Client: My starting design is a nanobody against the HTH CENPB-type domain-containing protein of Haemonchus placei.

The target sequence, possibly one domain of the protein, is: MRVLNFKRLSALLREKVMEATEQGLTLSYAIVRHMAVRLNREHRLNEDFRASKSWIAKFVLECGGD

The nanobody sequence is: QVQLVESGGGLVQAGGSLRLSCAASGSITRFHSIGWYRQAPGKQREVVATSYSDGRINYADSVKGRFTISRDNDKNTVDLQMNNLKPEDTADYYCRALEELPGEYFKIYWGQGTQVTVSS

A model of the two together, with the target as the first chain:
């Protein structure tokens, strides 16, 4: 289901972002976007995923990046 | 460079209470969010509670009604009051802050963690 694929994408992305931030590194939304697009393609999760600026910002600031 | 230091962890019996504190070395009003995560052995780190700079508070479903996050902008602390503790709350607890930066950058700060063990 589409909801389950977004949950899996968010879980994979959270793990990648956590690995990058454990050293106290500064990240850009562009880098997070590239991670999301790559993870989505590699795992064939969501065909309609556009990695919009609003999706990335929400991921980082609110429901997905926590 | 902001440092986050957790305290208040320990051993407590099921049904008991514990209060964790996160002390920041600088102003916490600069953060978009600051809150608590936990990691049990062999599991992924998960969010427990988040305090947002706009006043919103979010809790994980598993802790709603039992845990309360509070912020003190004057003391630069964020506390987690944990009531009615269960063995499944056993974990390392981490303070985490997110700071927005110019140019669509951000930085995440992690504390070193404090261990909570809930015995039956």
């Amino acid at each position: 289901m589409r909801v389950l694929n977004f949950k899996r994408l968010s879980a994979l992305l959270r793990e990648k972002v956590m690995e990058a931030t454990e050293q106290g590194l500064t990240l850009s939304y562009a880098i997070v976007r590239h991670m999301a697009v790559r993870l989505n393609r590699e795992h064939r999760l969501n065909e309609d995923f556009r990695a919009s600026k609003s999706w990335i910002a929400k991921f980082v600031l609110e429901c997905g990046g926590d | 460079q902001v440092q986050l230091v957790e305290s208040g962890g320990g051993l407590v019996q099921a049904g008991g209470s514990l209060r964790l504190s996160c002390a920041a070395s600088g102003s916490i009003t600069r953060f978009h969010s600051i809150g608590w995560y936990r990691q049990a052995p062999g599991k992924q780190r998960e969010v427990v509670a988040t305090s947002y700079s706009d006043g919103r508070i979010n809790y994980a479903d598993s802790v709603k009604g039992r845990f309360t996050i509070s912020r003190d902008n004057d003391k630069n602390t964020v506390d987690l009051q944990m009531n009615n503790l269960k063995p499944e709350d056993t974990a390392d607890y981490y303070c985490r802050a997110l700071e927005e930066l110019p140019g669509e950058y951000f930085k995440i700060y992690w504390g070193q963690g404090t261990q909570v063990t809930v015995s039956s």

How does it sit?

Consultant: Every structure and outcome here is a computed prediction of the interface, not a measurement. Numbering runs sequentially along each chain.

The binder's CDR3 lies along the target's loop from Gly24 to Ser28, with backbone hydrogen bonds from binder Phe106 to target Leu27 and from binder Glu104 to target Tyr29. Binder His32, Leu98 and Glu100 gather around target Leu61. Binder Arg45, Ile108 and Trp110 cover the target helix carrying Met18 and Thr21.

Client: What happens with Phe106 to Glu, in CDR3?

Consultant: Predicted binding is sharply reduced, and the complex has no reliable pose. The binder's phenylalanine rests among target Leu27, Tyr29, Val32 and Val60. Burying a charge in that hydrophobic pocket is probably too costly.

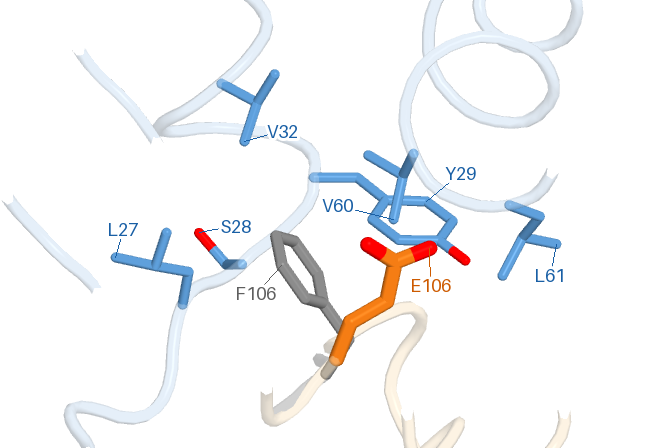
Phe106 to Glu, laid onto the earlier pose near target Leu27, Tyr29, Val32 and Val60, with the old side chain gray, the new one orange and target residues blue. In every panel, a dashed line is a polar contact in that particular model; the text counts only contacts that most of the models share.

Client: And Phe106 to Tyr?

Consultant: That is a predicted loss. Tyrosine keeps the backbone bond to target Leu27 and still touches Leu27 and Val60, but trades Tyr29 and Val32 for Ser28 and Leu61. The pocket seems to accommodate the added hydroxyl poorly, shifting the ring.

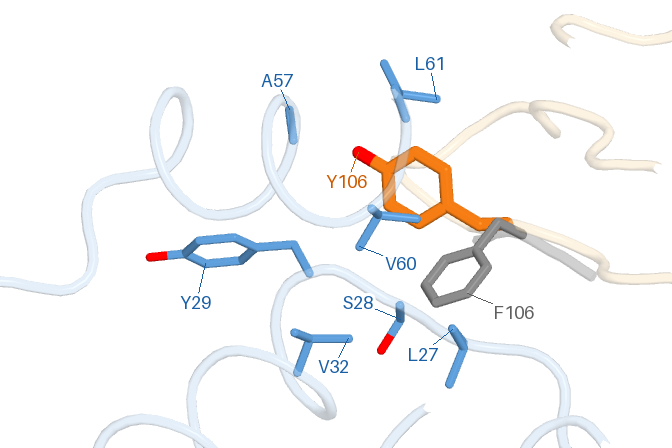
Phe106 to Tyr, with target Leu27, Tyr29, Val32 and Leu61.

Client: What about Ile108 to Thr, further along CDR3?

Consultant: The predicted loss is large, with no dependable placement of the binder. Isoleucine lies against target Thr21, and the smaller, more polar threonine probably covers that helix less well.

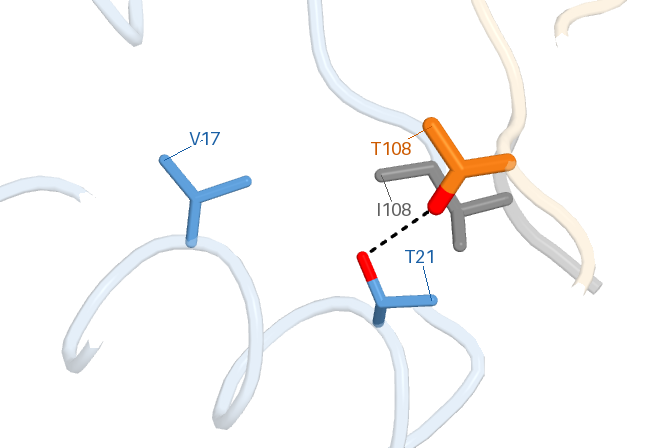
Ile108 to Thr, with target Val17 and Thr21.

Client: How does Asn58 to Lys do, in CDR2?

Consultant: Predicted binding is improved, and this becomes the baseline. Asparagine has no consistent contact with the target, while lysine just grazes target Glu62. A positive charge may suit the target's acidic C-terminal end, though so faint a contact explains little.

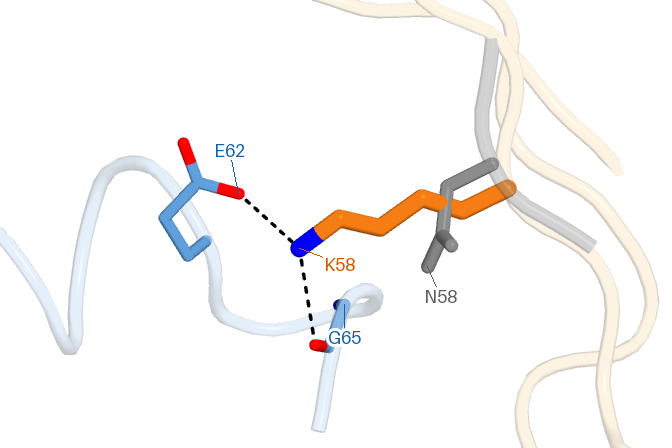
Asn58 to Lys, with target Glu62 and Gly65.

Client: With Lys58 in place, what about His32 to Lys, in CDR1?

Consultant: It brings a large predicted loss. Lysine touches target Leu61, as histidine does, but the surroundings rearrange. Binder Arg56 loses a salt bridge that it makes with target Glu62 in this baseline, binder Glu100 leaves Leu61, and binder Glu104 stops resting against target Tyr29. New contacts elsewhere evidently don't compensate.

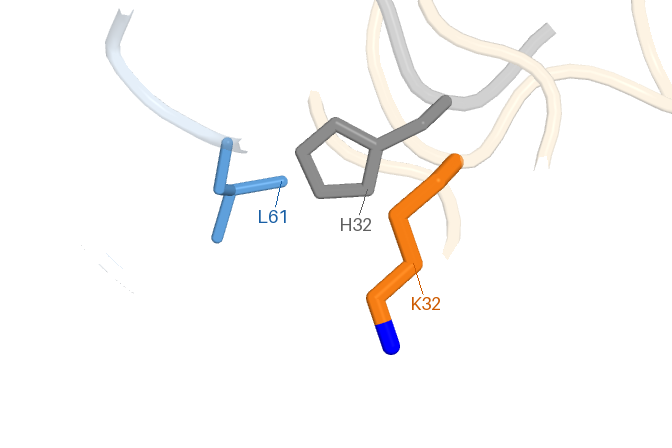
His32 to Lys, with target Leu61.

Client: And Tyr105 to Asp, in CDR3?

Consultant: Predicted binding is greatly reduced. Tyrosine spans target Thr26, Leu27 and Ser28, whereas aspartate reaches only Thr26. A short, negatively charged side chain appears to be a poor cover for this loop.

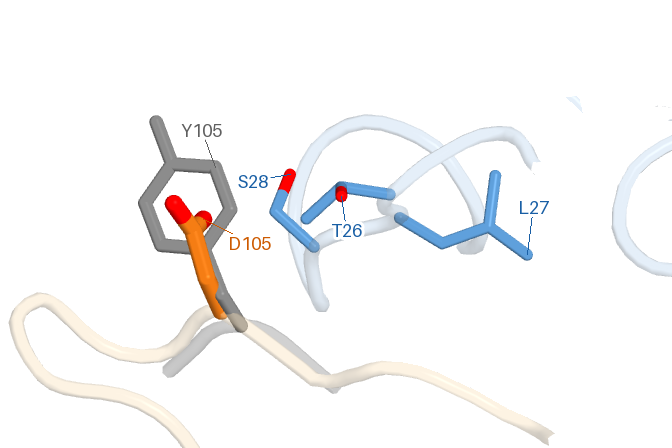
Tyr105 to Asp, with target Thr26, Leu27 and Ser28.

Client: What does His32 to Ile do?

Consultant: The result is a large predicted loss. Isoleucine keeps the contact with target Leu61, yet the same three neighboring contacts disappear as with lysine. Since charged and hydrophobic replacements both fare badly, histidine's compact, polar ring may be what matters.

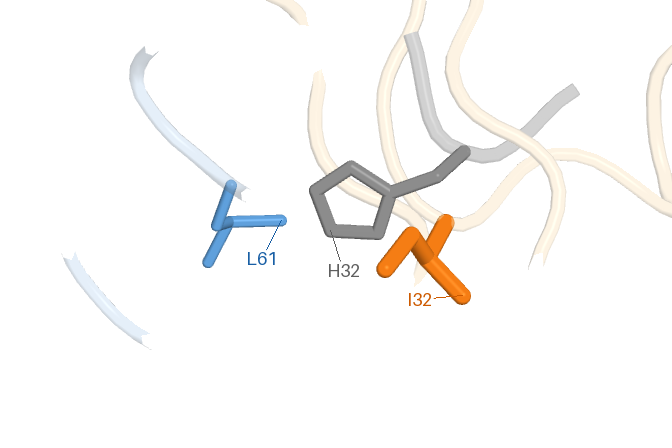
His32 to Ile, with target Leu61.

Client: How about Tyr105 to Pro?

Consultant: Predicted binding is heavily reduced, and the pose becomes uncertain. Proline gives up the ring that covers target Thr26 to Ser28. It also constrains the binder's backbone between residues 104 and 106, which could disturb the hydrogen bonds both make to the target.

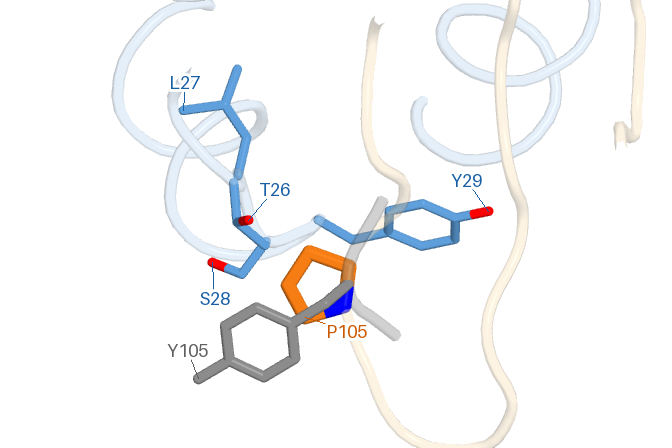
Tyr105 to Pro, laid onto the earlier pose beside target Thr26 to Tyr29.

Client: And Arg56 to Ser, in CDR2?

Consultant: That step gives a large predicted loss. Arginine forms a salt bridge with target Glu62, while serine makes no lasting contact, and binder Glu100 also slips off target Leu61. Serine presumably lacks the reach and charge to engage this acidic region.

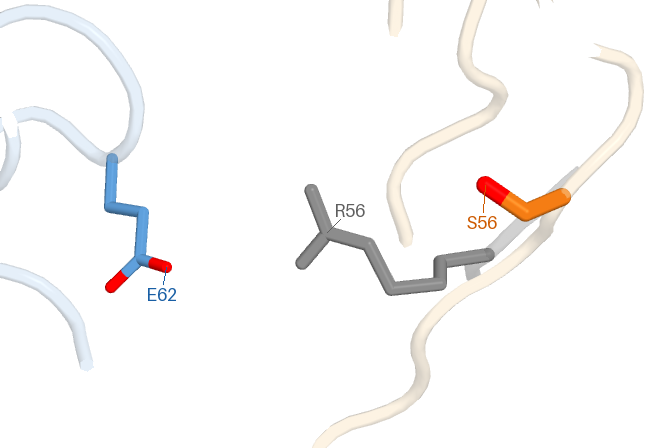
Arg56 to Ser, with target Glu62.

Client: What about Phe106 to Leu?

Consultant: Predicted binding is severely reduced, leaving no trustworthy pose. Leucine is hydrophobic, but may be too small to span target Leu27, Tyr29, Val32 and Val60. Taken with glutamate and tyrosine, this suggests the pocket wants a flat, fully nonpolar ring.

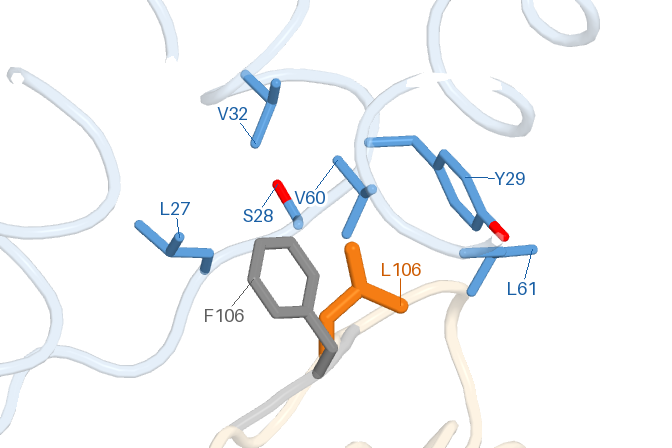
Phe106 to Leu, laid onto the earlier pose near target Leu27, Tyr29, Val32 and Val60.

Client: How does Arg96 to His fare, at the base of CDR3?

Consultant: It is a predicted gain, and His96 joins Lys58 in the baseline. Arginine only brushes target Cys63, while histidine settles against Gly64. Binder Ser33 and Tyr37 gain hydrogen bonds to the backbone of target Gly64 and Cys63, respectively, and binder Val47 meets target Gly65. The shorter side chain may make room for the target's tail.

The Arg56 bridge to Glu62 and the Glu100 contact with Leu61 vanish here too, so their absence alone is unlikely to explain the earlier losses.

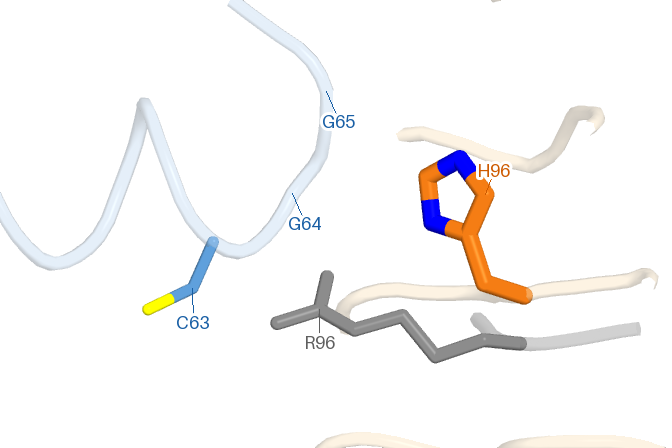
Arg96 to His, with target Cys63, Gly64 and Gly65.

Client: On this baseline, what does His32 to Lys do?

Consultant: The predicted loss is again large. Lysine retains the contact with target Leu61, and binder Tyr52 stops leaning on target Asp66. That small change hardly explains the size of the loss, but the preference for histidine holds on both baselines.

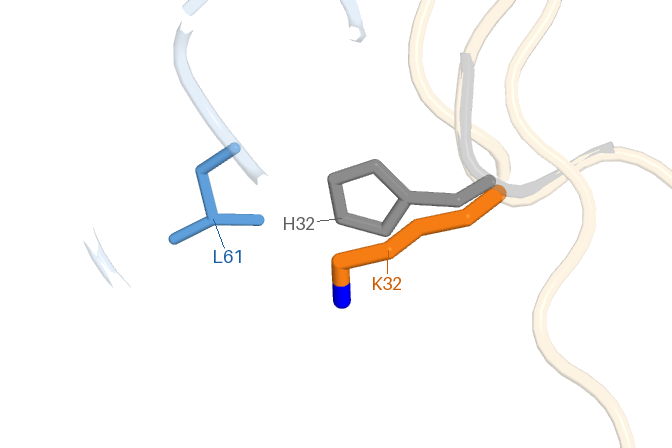
His32 to Lys in the His96 design, with target Leu61.

Client: And Tyr52 to Ile, in CDR2?

Consultant: Predicted binding is improved, so Ile52 is carried forward. Tyrosine both touches and hydrogen-bonds to target Asp66. Isoleucine keeps only the packing, but binder His32 now contacts Asp66 and forms its own hydrogen bond to it. Binder Tyr37 gains target Met18, while it and Val47 lose target Gly65. Removing the bulky ring may let the terminal aspartate settle closer to His32.

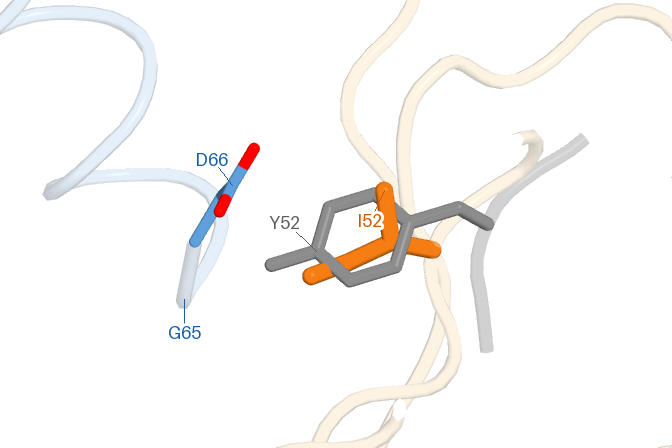
Tyr52 to Ile, with target Gly65 and Asp66.

Client: What about Tyr105 to Arg?

Consultant: Predicted binding is essentially unchanged, and the baseline keeps tyrosine. The ring now touches target Thr26 and Ser28, while arginine touches only Ser28. So an aromatic seems unnecessary here. A long side chain that leaves the backbone free may suffice, unlike aspartate or proline, although those were compared on an earlier baseline.

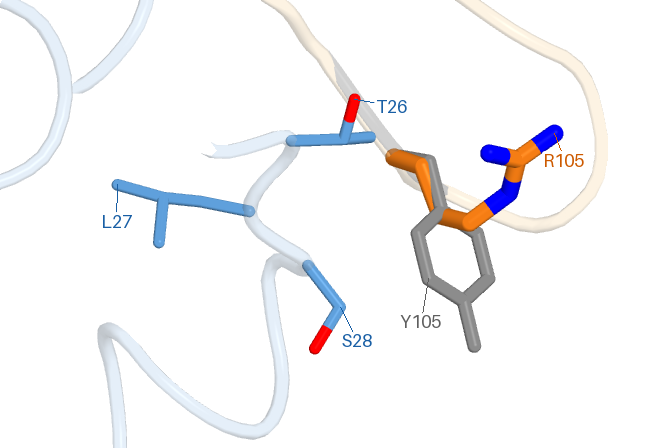
Tyr105 to Arg, with target Thr26, Leu27 and Ser28.

Client: How about Arg56 to Trp?

Consultant: There is a large predicted loss, and no convincing pose. In this baseline, the binder's arginine forms its salt bridge with target Asp66. Tryptophan offers bulk without charge, so together with serine it points to a need for positive charge here.

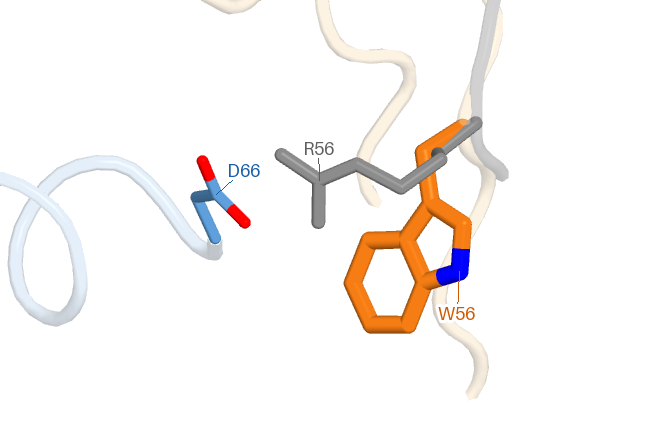
Arg56 to Trp, laid onto the earlier pose beside target Asp66.

Client: And Lys107 to Pro, in CDR3?

Consultant: Predicted binding is drastically reduced, with the binder's position left in doubt. Lysine hydrogen-bonds to the backbone of target Gly24. Proline has no donor to offer, and may also distort the stretch holding binder Phe106 and Ile108.

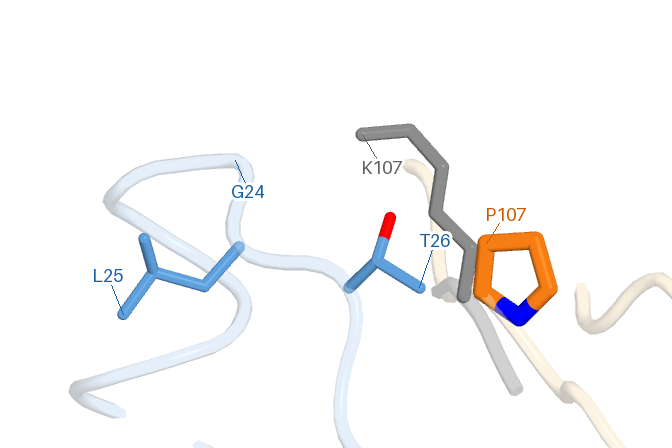
Lys107 to Pro, laid onto the earlier pose beside target Gly24, Leu25 and Thr26.

Client: What does Glu104 to Gly do, in the same loop?

Consultant: It leaves predicted binding about level, so glutamate stays. Glycine loses the salt bridge with target Lys53 and the packing against target Tyr29, but keeps the backbone bond to Tyr29. Binder Glu100 also gains a hydrogen bond to that tyrosine. The side chain at 104 appears dispensable, perhaps helped by this compensation.

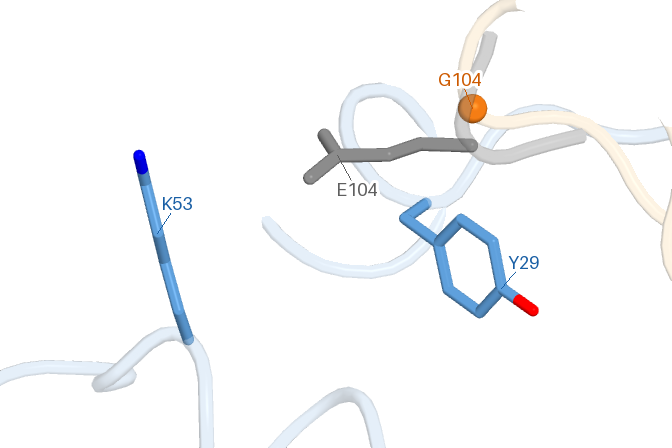
Glu104 to Gly, with target Tyr29 and Lys53.

Client: Which design is best overall?

Consultant: The one with three mutations: Asn58 to Lys, Arg96 to His and Tyr52 to Ile. It shows a large predicted gain over the start, and its interface is modelled with confidence.

Its sequence is: QVQLVESGGGLVQAGGSLRLSCAASGSITRFHSIGWYRQAPGKQREVVATSISDGRIKYADSVKGRFTISRDNDKNTVDLQMNNLKPEDTADYYCHALEELPGEYFKIYWGQGTQVTVSS

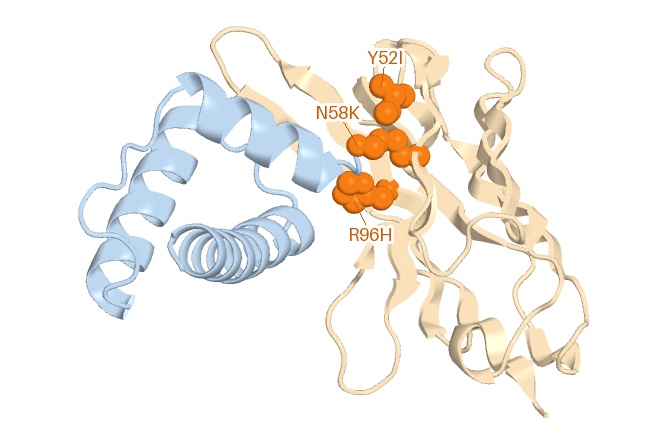
The final complex, with the target pale blue, the binder pale orange and the side chains that differ from the start as orange spheres.

Client: So what does this target want from a binder?

Consultant: The predictions favor a CDR3 that pairs its backbone with target Leu27 and Tyr29 and places Phe106 in the pocket lined by Val17, Leu27, Tyr29, Val32 and Val60. Beside it, they favor a hydrogen-bond donor such as Lys107 facing target Gly24, and hydrophobic Ile108 against target Thr21. Binder Leu98 and Trp110 support the interface at target Leu61 and Met18, though neither is varied here.

They also favor holding the target's acidic tail, where all three retained mutations lie. That means compact His96 against Cys63 and Gly64, with His32, Ile52 and the positive Arg56 and Lys58 around Asp66. There is more freedom at binder position 104, which accepts glycine, and at 105, which accepts arginine.

They disfavor glutamate, tyrosine or leucine at 106, threonine at 108, aspartate at 105, proline at 105 or 107, and giving up either the histidine at 32 or the positive charge at 56.